The target is a STAS domain-containing protein from Kribbella.

Target sequence: MTILEHEMSGQVADPGVRLERAGARVRIVVTTQLTEEVSAAVRELLVDACDRRTRCVVIALEAGLGPVGHEVLPHVLDVAERRCWSASCHLEVTASDPEVLELLASLGF

Starting minibinder: RTLLEAFEEGLVVVVIDRNGRRHRAYRLELLDDGMRLHFESGETAVVSEDAALAVFSALRKAYNLGEVVTFPAGDVTILVRPVDAPDQ

Folding the sequences together gives this model.
């Protein structure tokens, strides 16, 4: 008997978000504007990122905020902080877009 | 430096109950859906996941911006501040 599994979710392979590992340092790179779908993908990658060997998680925001970024970014970062707290990991956030940097500063990043 | 290390060395988390009594937390325990705060008195309180996320936001602002942050959590008020922040 052959069991055929269908992957119906695109969140595992979302082209706007990827995970890069360099030893104990893990980067979650966001190449697109933050949407609710991208935020969900980041949260899923945080589960994978905060494993036994990770000491630092970096969220790298390479795009601008987009139309919902002011609502989405604070929440995803709070979830990231929660995950890093549980895993005794340091959380860093990087960005280059001036609006993203201004929002990050107001959030204490 | 992790946020846990910042809390242990330089931040204060206080719950102010409905009677105005202050309970200082020495430990923040994550639950599957929320947070249990352990007070120096030996008592505990459980707050919702939304309140737990607000605690993390407040800890970050207190640590990196030096802010005193207060917010409601059910029937209580949670206050987060640096150890050396001046009281009102």
């Amino acid at each position: 008997m052959t069991i055929l599994e269908h992957e119906m979710s695109g969140q595992v392979a979302d082209p706007g978000v990827r995970l890069e590992r360099a030893g104990a340092r893990v980067r979650i790179v966001v190449t697109t504007q933050l949407t609710e779908e991208v935020s969900a993908a980041v949260r899923e990658l945080l589960v994978d990122a905060c494993d036994r060997r990770t000491r630092c998680v970096v969220i790298a925001l390479e795009a601008g905020l987009g139309p919902v970024g002011h609502e989405v970014l604070p929440h995803v970062l709070d979830v990231a902080e929660r995950r890093c707290w549980s895993a005794s990991c340091h959380l860093e956030v990087t960005a280059s877009d001036p609006e993203v940097l201004e929002l990050l500063a107001s959030l204490g990043f | 430096r992790t946020l846990l290390e910042a809390f242990e060395e330089g931040l204060v988390v206080v719950v102010i109950d409905r009677n105005g009594r202050r309970h200082r937390a020495y430990r923040l325990e994550l639950l599957d859906d929320g947070m249990r705060l352990h007070f120096e008195s030996g008592e505990t309180a459980v707050v919702s996941e939304d309140a737990a996320l607000a605690v993390f936001s407040a800890l970050r602002k207190a640590y990196n911006l030096g802010e005193v942050v207060t917010f409601p959590a059910g029937d209580v008020t949670i206050l987060v501040r640096p150890v050396d922040a001046p009281d009102q």

Every structure described here, and every gain, loss or tie, was computed rather than measured.

## Round 1

The first swaps were L30→G + D32→Q + R60→K. The binder's L30 lay against target R82, W85 and S86, and D32 grazed R82. Binder R60 formed salt bridges with target D78 and E81, hydrogen-bonded to the L107 backbone and touched G108 and F109.

Predicted binding got far worse, and no reliable complex emerged. Glycine removes a side chain, and lysine keeps arginine's charge without its broad hydrogen-bonding group, so either could have hurt.

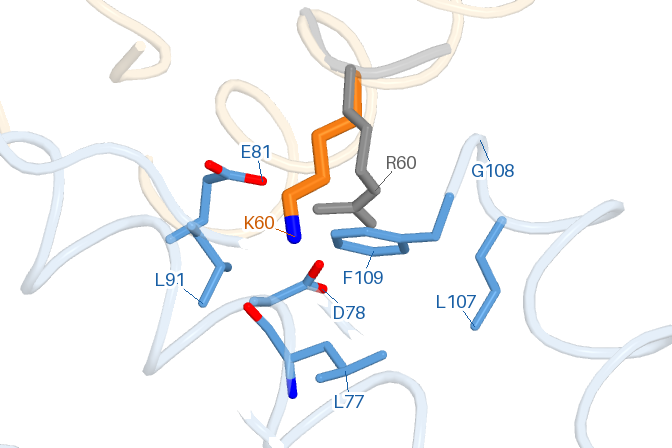
R60→K overlaid on the parent's pose near target D78, E81 and L107, with the old side chain gray, the new one orange and target residues blue. Here and below, any dashes link polar atoms that lie close in one sampled model; the text goes by what most predictions agree on, which may be fewer bonds.

## Round 2

The parent, meaning the best design so far, next received F7→L + L28→R + L53→N. Its F7 and L28 rested on target W85, and L53 on D78, V79 and R82.

By the model's reckoning, this was a much weaker binder, with no dependable pose. Making two leucines polar probably spoiled nonpolar packing.

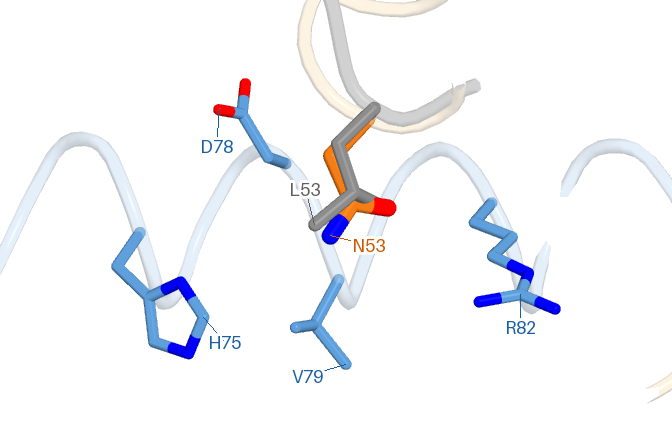
L53→N beside target D78, V79 and R82.

## Round 3

In L11→E + F56→R + K61→R, binder L11 had no lasting target contact, F56 sat against target E81, R82 and W85, and K61 against L107.

Compared with the parent, the variant showed a large predicted loss of affinity and could not be placed with confidence. Arginine at 56 may have been repelled by target R82, though glutamate could also have unsettled the binder's first strand.

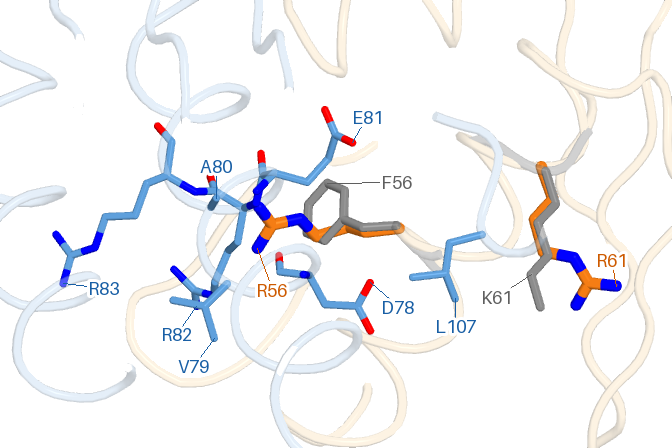
F56→R + K61→R overlaid on the parent's pose near target E81, R82 and L107.

## Round 4

L3→A + L59→V shortened two of the binder's helical leucines. Both touched target W85, and L3 also met E81.

Following these swaps, the binder was expected to bind far more weakly, and its position was uncertain. The shorter side chains may have left the tryptophan's large ring poorly covered.

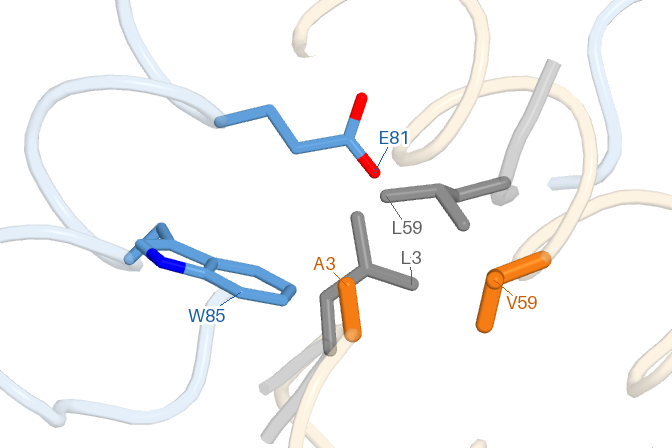
L3→A + L59→V near target E81 and W85.

## Round 5

Next came L28→I + F56→S + L65→F. Binder L28 and F56 both contacted target W85, while L65, in the second helix, touched G108.

The computed consequence for complex formation was a large loss, with no trustworthy pose. Serine offers little of phenylalanine's nonpolar surface, making it a plausible but unproven cause.

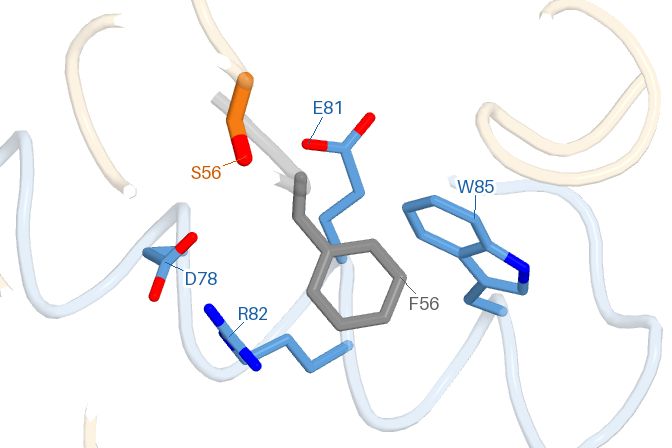
F56→S near target E81, R82 and W85.

## Round 6

L4→K + L30→Q + S48→D followed. In the binder's first helix, L4 leaned on target W85. On the third strand, L30 met R82, W85 and S86, while S48 had no regular target contact.

With these swaps, predicted binding got far better, and the variant became the parent. K4 and Q30 both still touched W85, and added hydrogen bonds to target S88 and R82, respectively. D48 stayed out of contact. Elsewhere, the binder's G34 backbone gained a hydrogen bond to R82, and E49 kept its salt bridge to R82 but lost its packing there. Long side chains with polar tips can cover a ring while bonding to its neighbors, which may explain the gain, although no swap was tested alone.

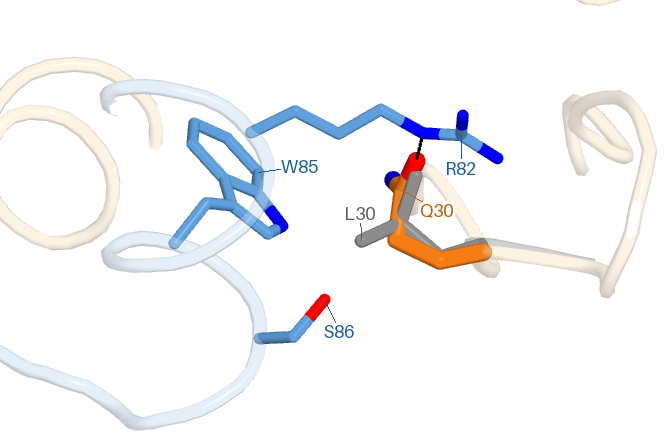
L30→Q beside target R82, W85 and S86.

## Round 7

The new parent received G34→D + S57→Y + N64→M. Its G34 backbone bonded to target R82, S57 brushed D78, and N64 hydrogen-bonded to the G108 backbone.

The model judged this a much weaker binder. M64 and Y57 only skimmed the target. The binder's L28 gained a backbone bond to W85, but positions 30, 31 and 34 lost their hydrogen bonds to R82. Disrupting that network probably mattered, and methionine could not replace asparagine's bond.

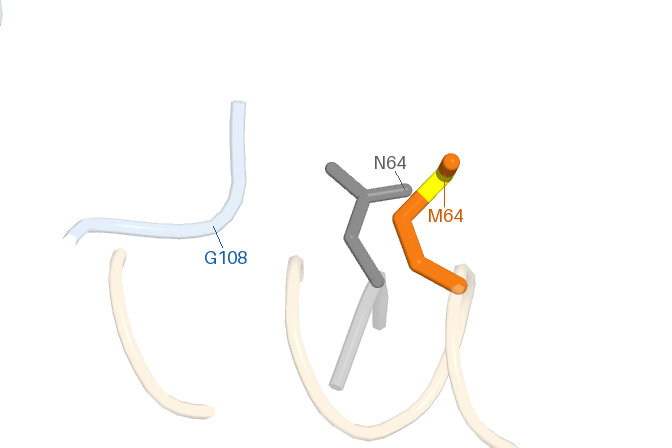
N64→M beside target G108.

## Round 8

In K4→Q + Q30→N + V83→K, binder K4 had touched target W85 and bonded to S88, Q30 had touched W85 and bonded to R82, and V83 had no sustained contact.

Relative to the parent, predicted affinity was about unchanged, so the parent was kept. Q4 retained W85 without the S88 bond, N30 bonded to R82 and S86, and K83 made no lasting contact. Binder R60 lost its D78 salt bridge and L107 bond. The new bonds may have offset these losses, and either amide seemed acceptable at 30.

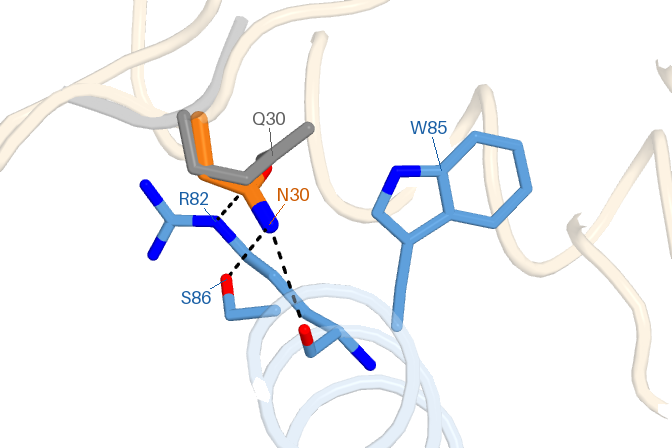
Q30→N beside target R82, W85 and S86.

## Round 9

L3→V + L59→I revisited the binder leucines that touched target W85, with L3 also meeting E81.

After these swaps, modelled binding was far weaker. V3 kept both neighbors and added a backbone bond to E81, but I59 lost W85. Binder T2 also left target H90, and K4 lost its S88 bond. Valine and isoleucine branch close to the backbone and suit helices less well than leucine, which may have altered the fit.

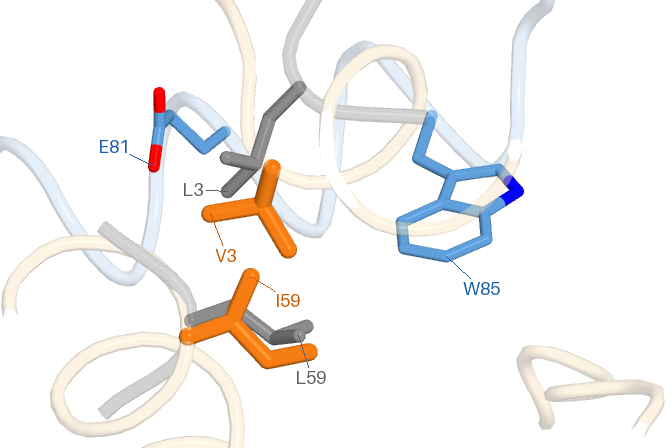
L3→V + L59→I near target E81 and W85, with the parent overlaid on the new pose.

## Round 10

L28→N + S57→D + R60→M replaced binder residues that, respectively, covered target W85, brushed D78, and paired with D78 and E81.

The predicted effect on complex formation was a large loss, leaving no credible pose. Removing a positive charge and adding a negative one beside the target's acidic pair probably made the surfaces less compatible.

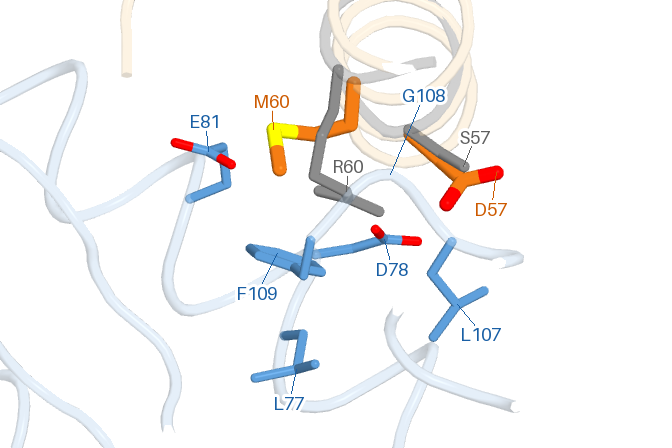
S57→D + R60→M overlaid on the parent's pose near target D78 and E81.

## Round 11

F7→L + Q30→P changed two binder residues touching target W85, of which Q30 also bonded to R82.

For this pair, computed binding got far worse. P30 touched W85 and S86 but made no bond to R82. Binder L7, L28 and L59 all lacked steady contact with W85, and K4 lost its S88 bond. A smaller residue at 7, or proline distorting the strand, may have loosened the pocket around the tryptophan.

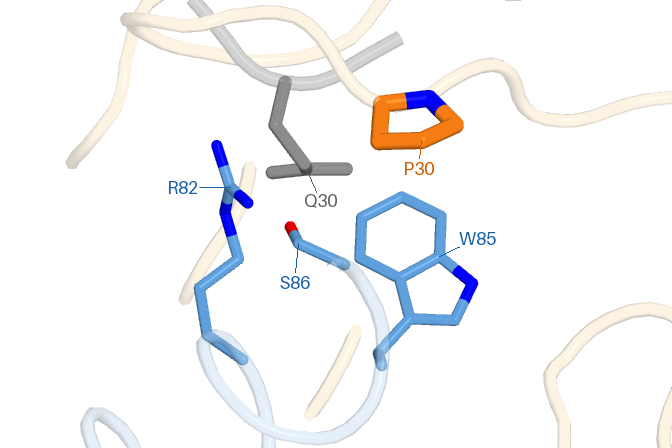
Q30→P beside target R82, W85 and S86.

## Round 12

The swaps were K4→V + S57→R + N64→Q. Binder K4 met target W85 and S88, S57 grazed D78, and N64 bonded to the G108 backbone.

In the model's estimate, this was a far weaker binder, without a reliable pose. Valine lacks lysine's reach and glutamine shifts the amide outward, but the cause remained unresolved.

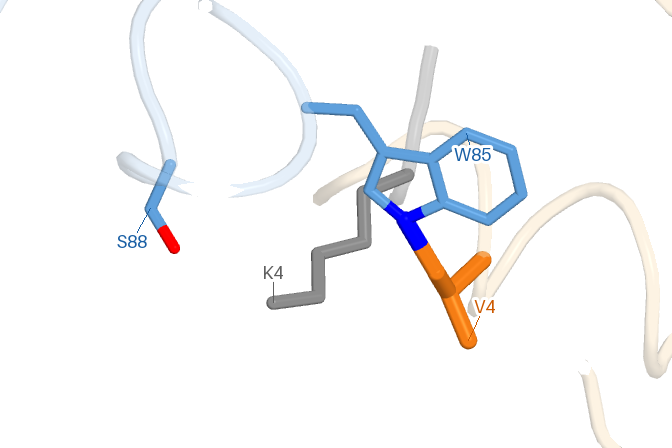
K4→V near target W85 and S88.

## Round 13

N19→D + F56→I combined a binder loop position that had no regular target contact with a second-helix position lying against target E81, R82 and W85.

Against the parent, the variant showed a predicted gain in affinity and became the new parent. I56 kept the same neighbors, and D19 remained out of contact. The binder's L28 gained a backbone bond to W85, and A52 came to rest against R82. Unlike the arginine and serine tried earlier, isoleucine stayed nonpolar, and its smaller size may have let the surfaces settle closer. A contribution from D19 could not be excluded.

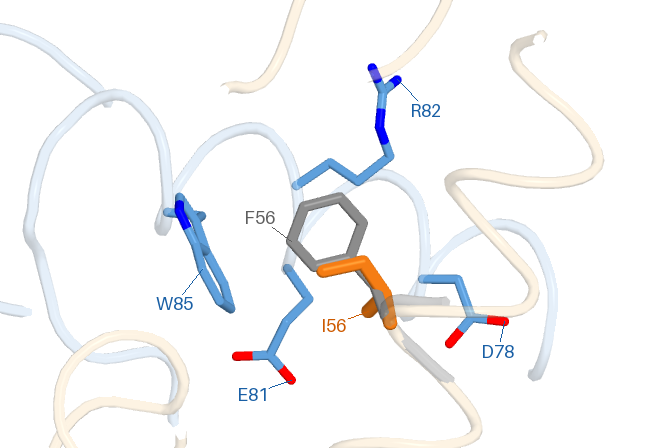
F56→I beside target E81, R82 and W85.

## Round 14

This parent received K4→L + L53→I. Its K4 touched target W85 and bonded to S88, while L53 lay across D78, V79 and R82.

With these swaps in place, the binder was predicted to bind much more weakly. L4 kept only W85, and I53 lost V79. Binder R1 and L28 lost backbone bonds to target H90 and W85, respectively, and F7 left W85. Such scattered losses suggested a shift in the overall fit, perhaps from the changed branching at 53.

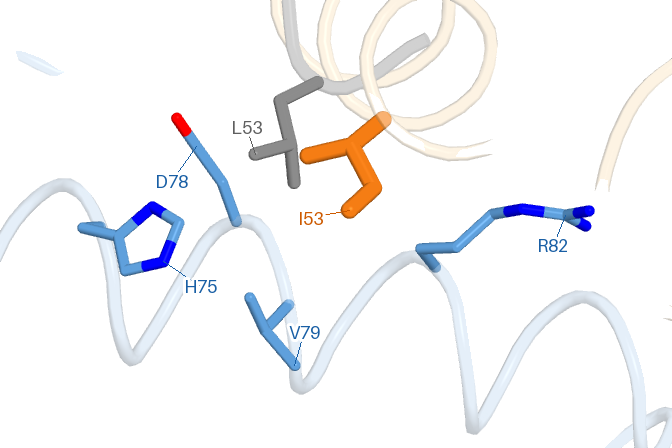
L53→I beside target D78, V79 and R82.

## Round 15

In G34→W + L65→N, the binder's G34 backbone had bonded to target R82, and L65 had rested on G108.

The modelled result for complex formation was a loss. W34 kept the backbone bond, while N65 traded the G108 contact for a hydrogen bond to the target's A105 backbone. That bond may not have repaid the lost packing, or tryptophan may have strained a site suited to glycine.

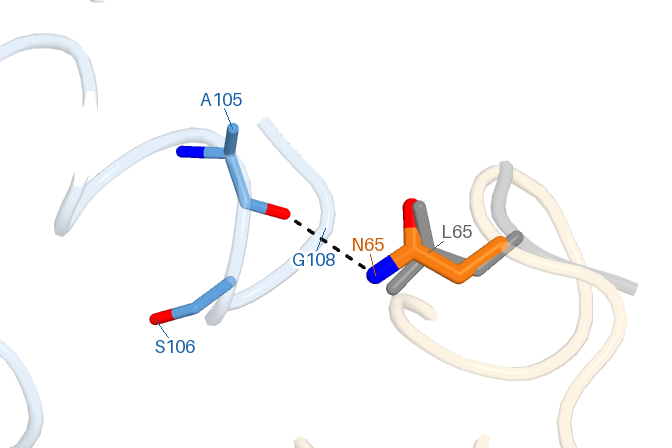
L65→N near target A105, S106 and G108.

## Round 16

Next was R1→S + E49→Q + L65→Y. The binder's R1 backbone bonded to target H90, E49 formed a salt bridge with R82, and L65 touched G108.

Here, predicted binding got far worse. S1 lost H90, and Q49 only brushed R82. Y65 bonded to the A105 and G108 backbones, but binder R60 lost its bond to target L107 and K61 its contact there. Neutralizing E49 probably cost attraction to R82, and tyrosine may have displaced its neighbors.

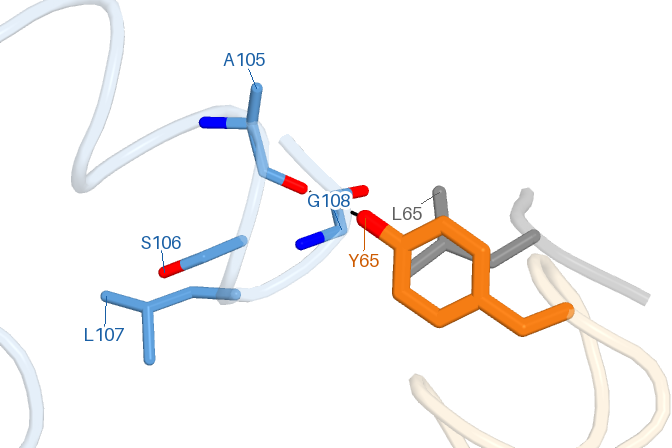
L65→Y near target A105, L107 and G108.

## Round 17

K4→L + R60→H replaced the binder's link to target W85 and S88, along with its salt bridges to D78 and E81.

The model rated this a much weaker binder and found no convincing pose. Histidine is shorter than arginine and mostly uncharged, so it probably served the acidic pair poorly, though K4→L could have contributed.

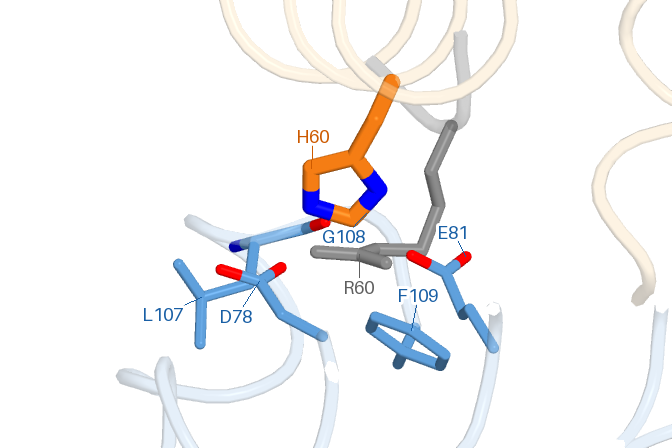
R60→H near target D78, E81 and L107.

## Round 18

In R1→M + L28→R + L65→Q, binder R1 had bonded through its backbone to target H90, L28 had covered and bonded to W85, and L65 had touched G108.

Next to the parent, the variant showed a large computed loss of affinity, and its placement was unreliable. As in round 2, arginine at 28 may have put charge where nonpolar packing was needed.

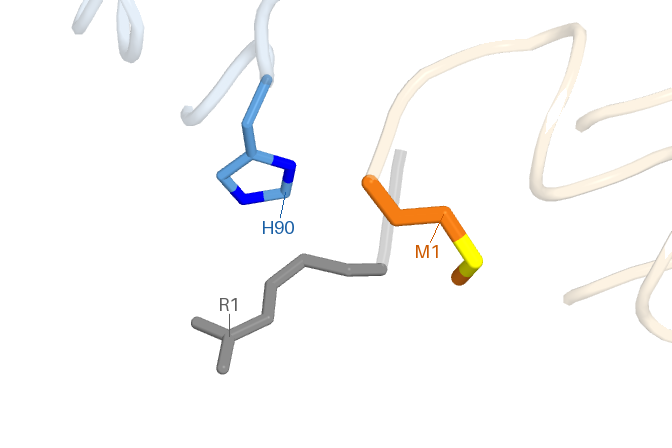
R1→M overlaid on the parent's pose near target H90.

## Round 19

R60→L + N64→D changed the binder residues that hydrogen-bonded to the backbones of target L107 and G108, with R60 also bridging to D78 and E81.

Following these swaps, expected binding was far weaker, with no dependable complex. Leucine cannot form salt bridges, and aspartate cannot normally donate a hydrogen bond, so both probably mismatched this patch.

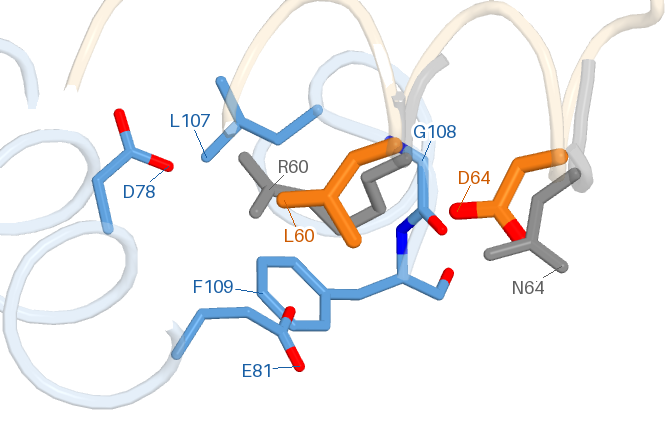
R60→L + N64→D overlaid on the parent's pose near target D78, E81, L107 and G108.

## What the predictions favor

The best design came from round 13 and carried L4→K + N19→D + L30→Q + S48→D + F56→I. It had a confidently modelled interface and was predicted to bind far better than the starting design.

Final sequence: RTLKEAFEEGLVVVVIDRDGRRHRAYRLEQLDDGMRLHFESGETAVVDEDAALAVISALRKAYNLGEVVTFPAGDVTILVRPVDAPDQ

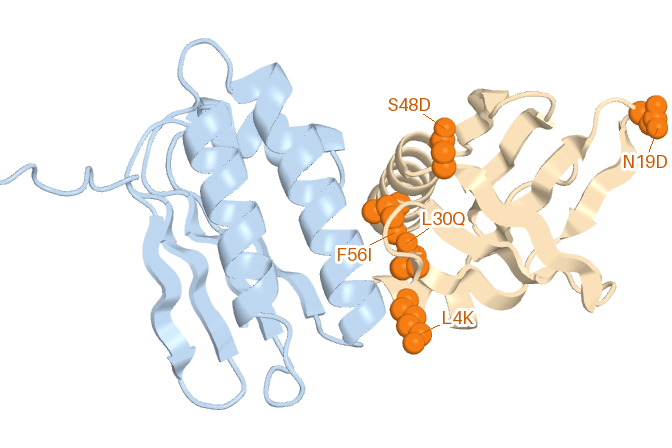
The final complex, with the target pale blue, the binder pale orange and side chains that differ from the start as orange spheres.

Because swaps always came in groups, these preferences are inferences. Around target W85, the predictions favor nonpolar cover from binder L3, F7, L28, I56 and L59, with a long polar side chain such as lysine or glutamine at 4. Target R82 is best met by an amide at binder position 30, backbone bonds from L31 and G34, a negative charge at 49 and packing from A52 and L53.

For target D78 and E81, they favor arginine at binder position 60, since every variant replacing it fared far worse. Binder K61, N64 and L65 hold the target's L107 and G108, while R1 and T2 meet H90.

They disfavor shortening or rebranching the leucines at 3, 53 and 59, making 28 or 56 polar, putting glycine or proline at 30, and trading the packing at 65 for hydrogen bonds.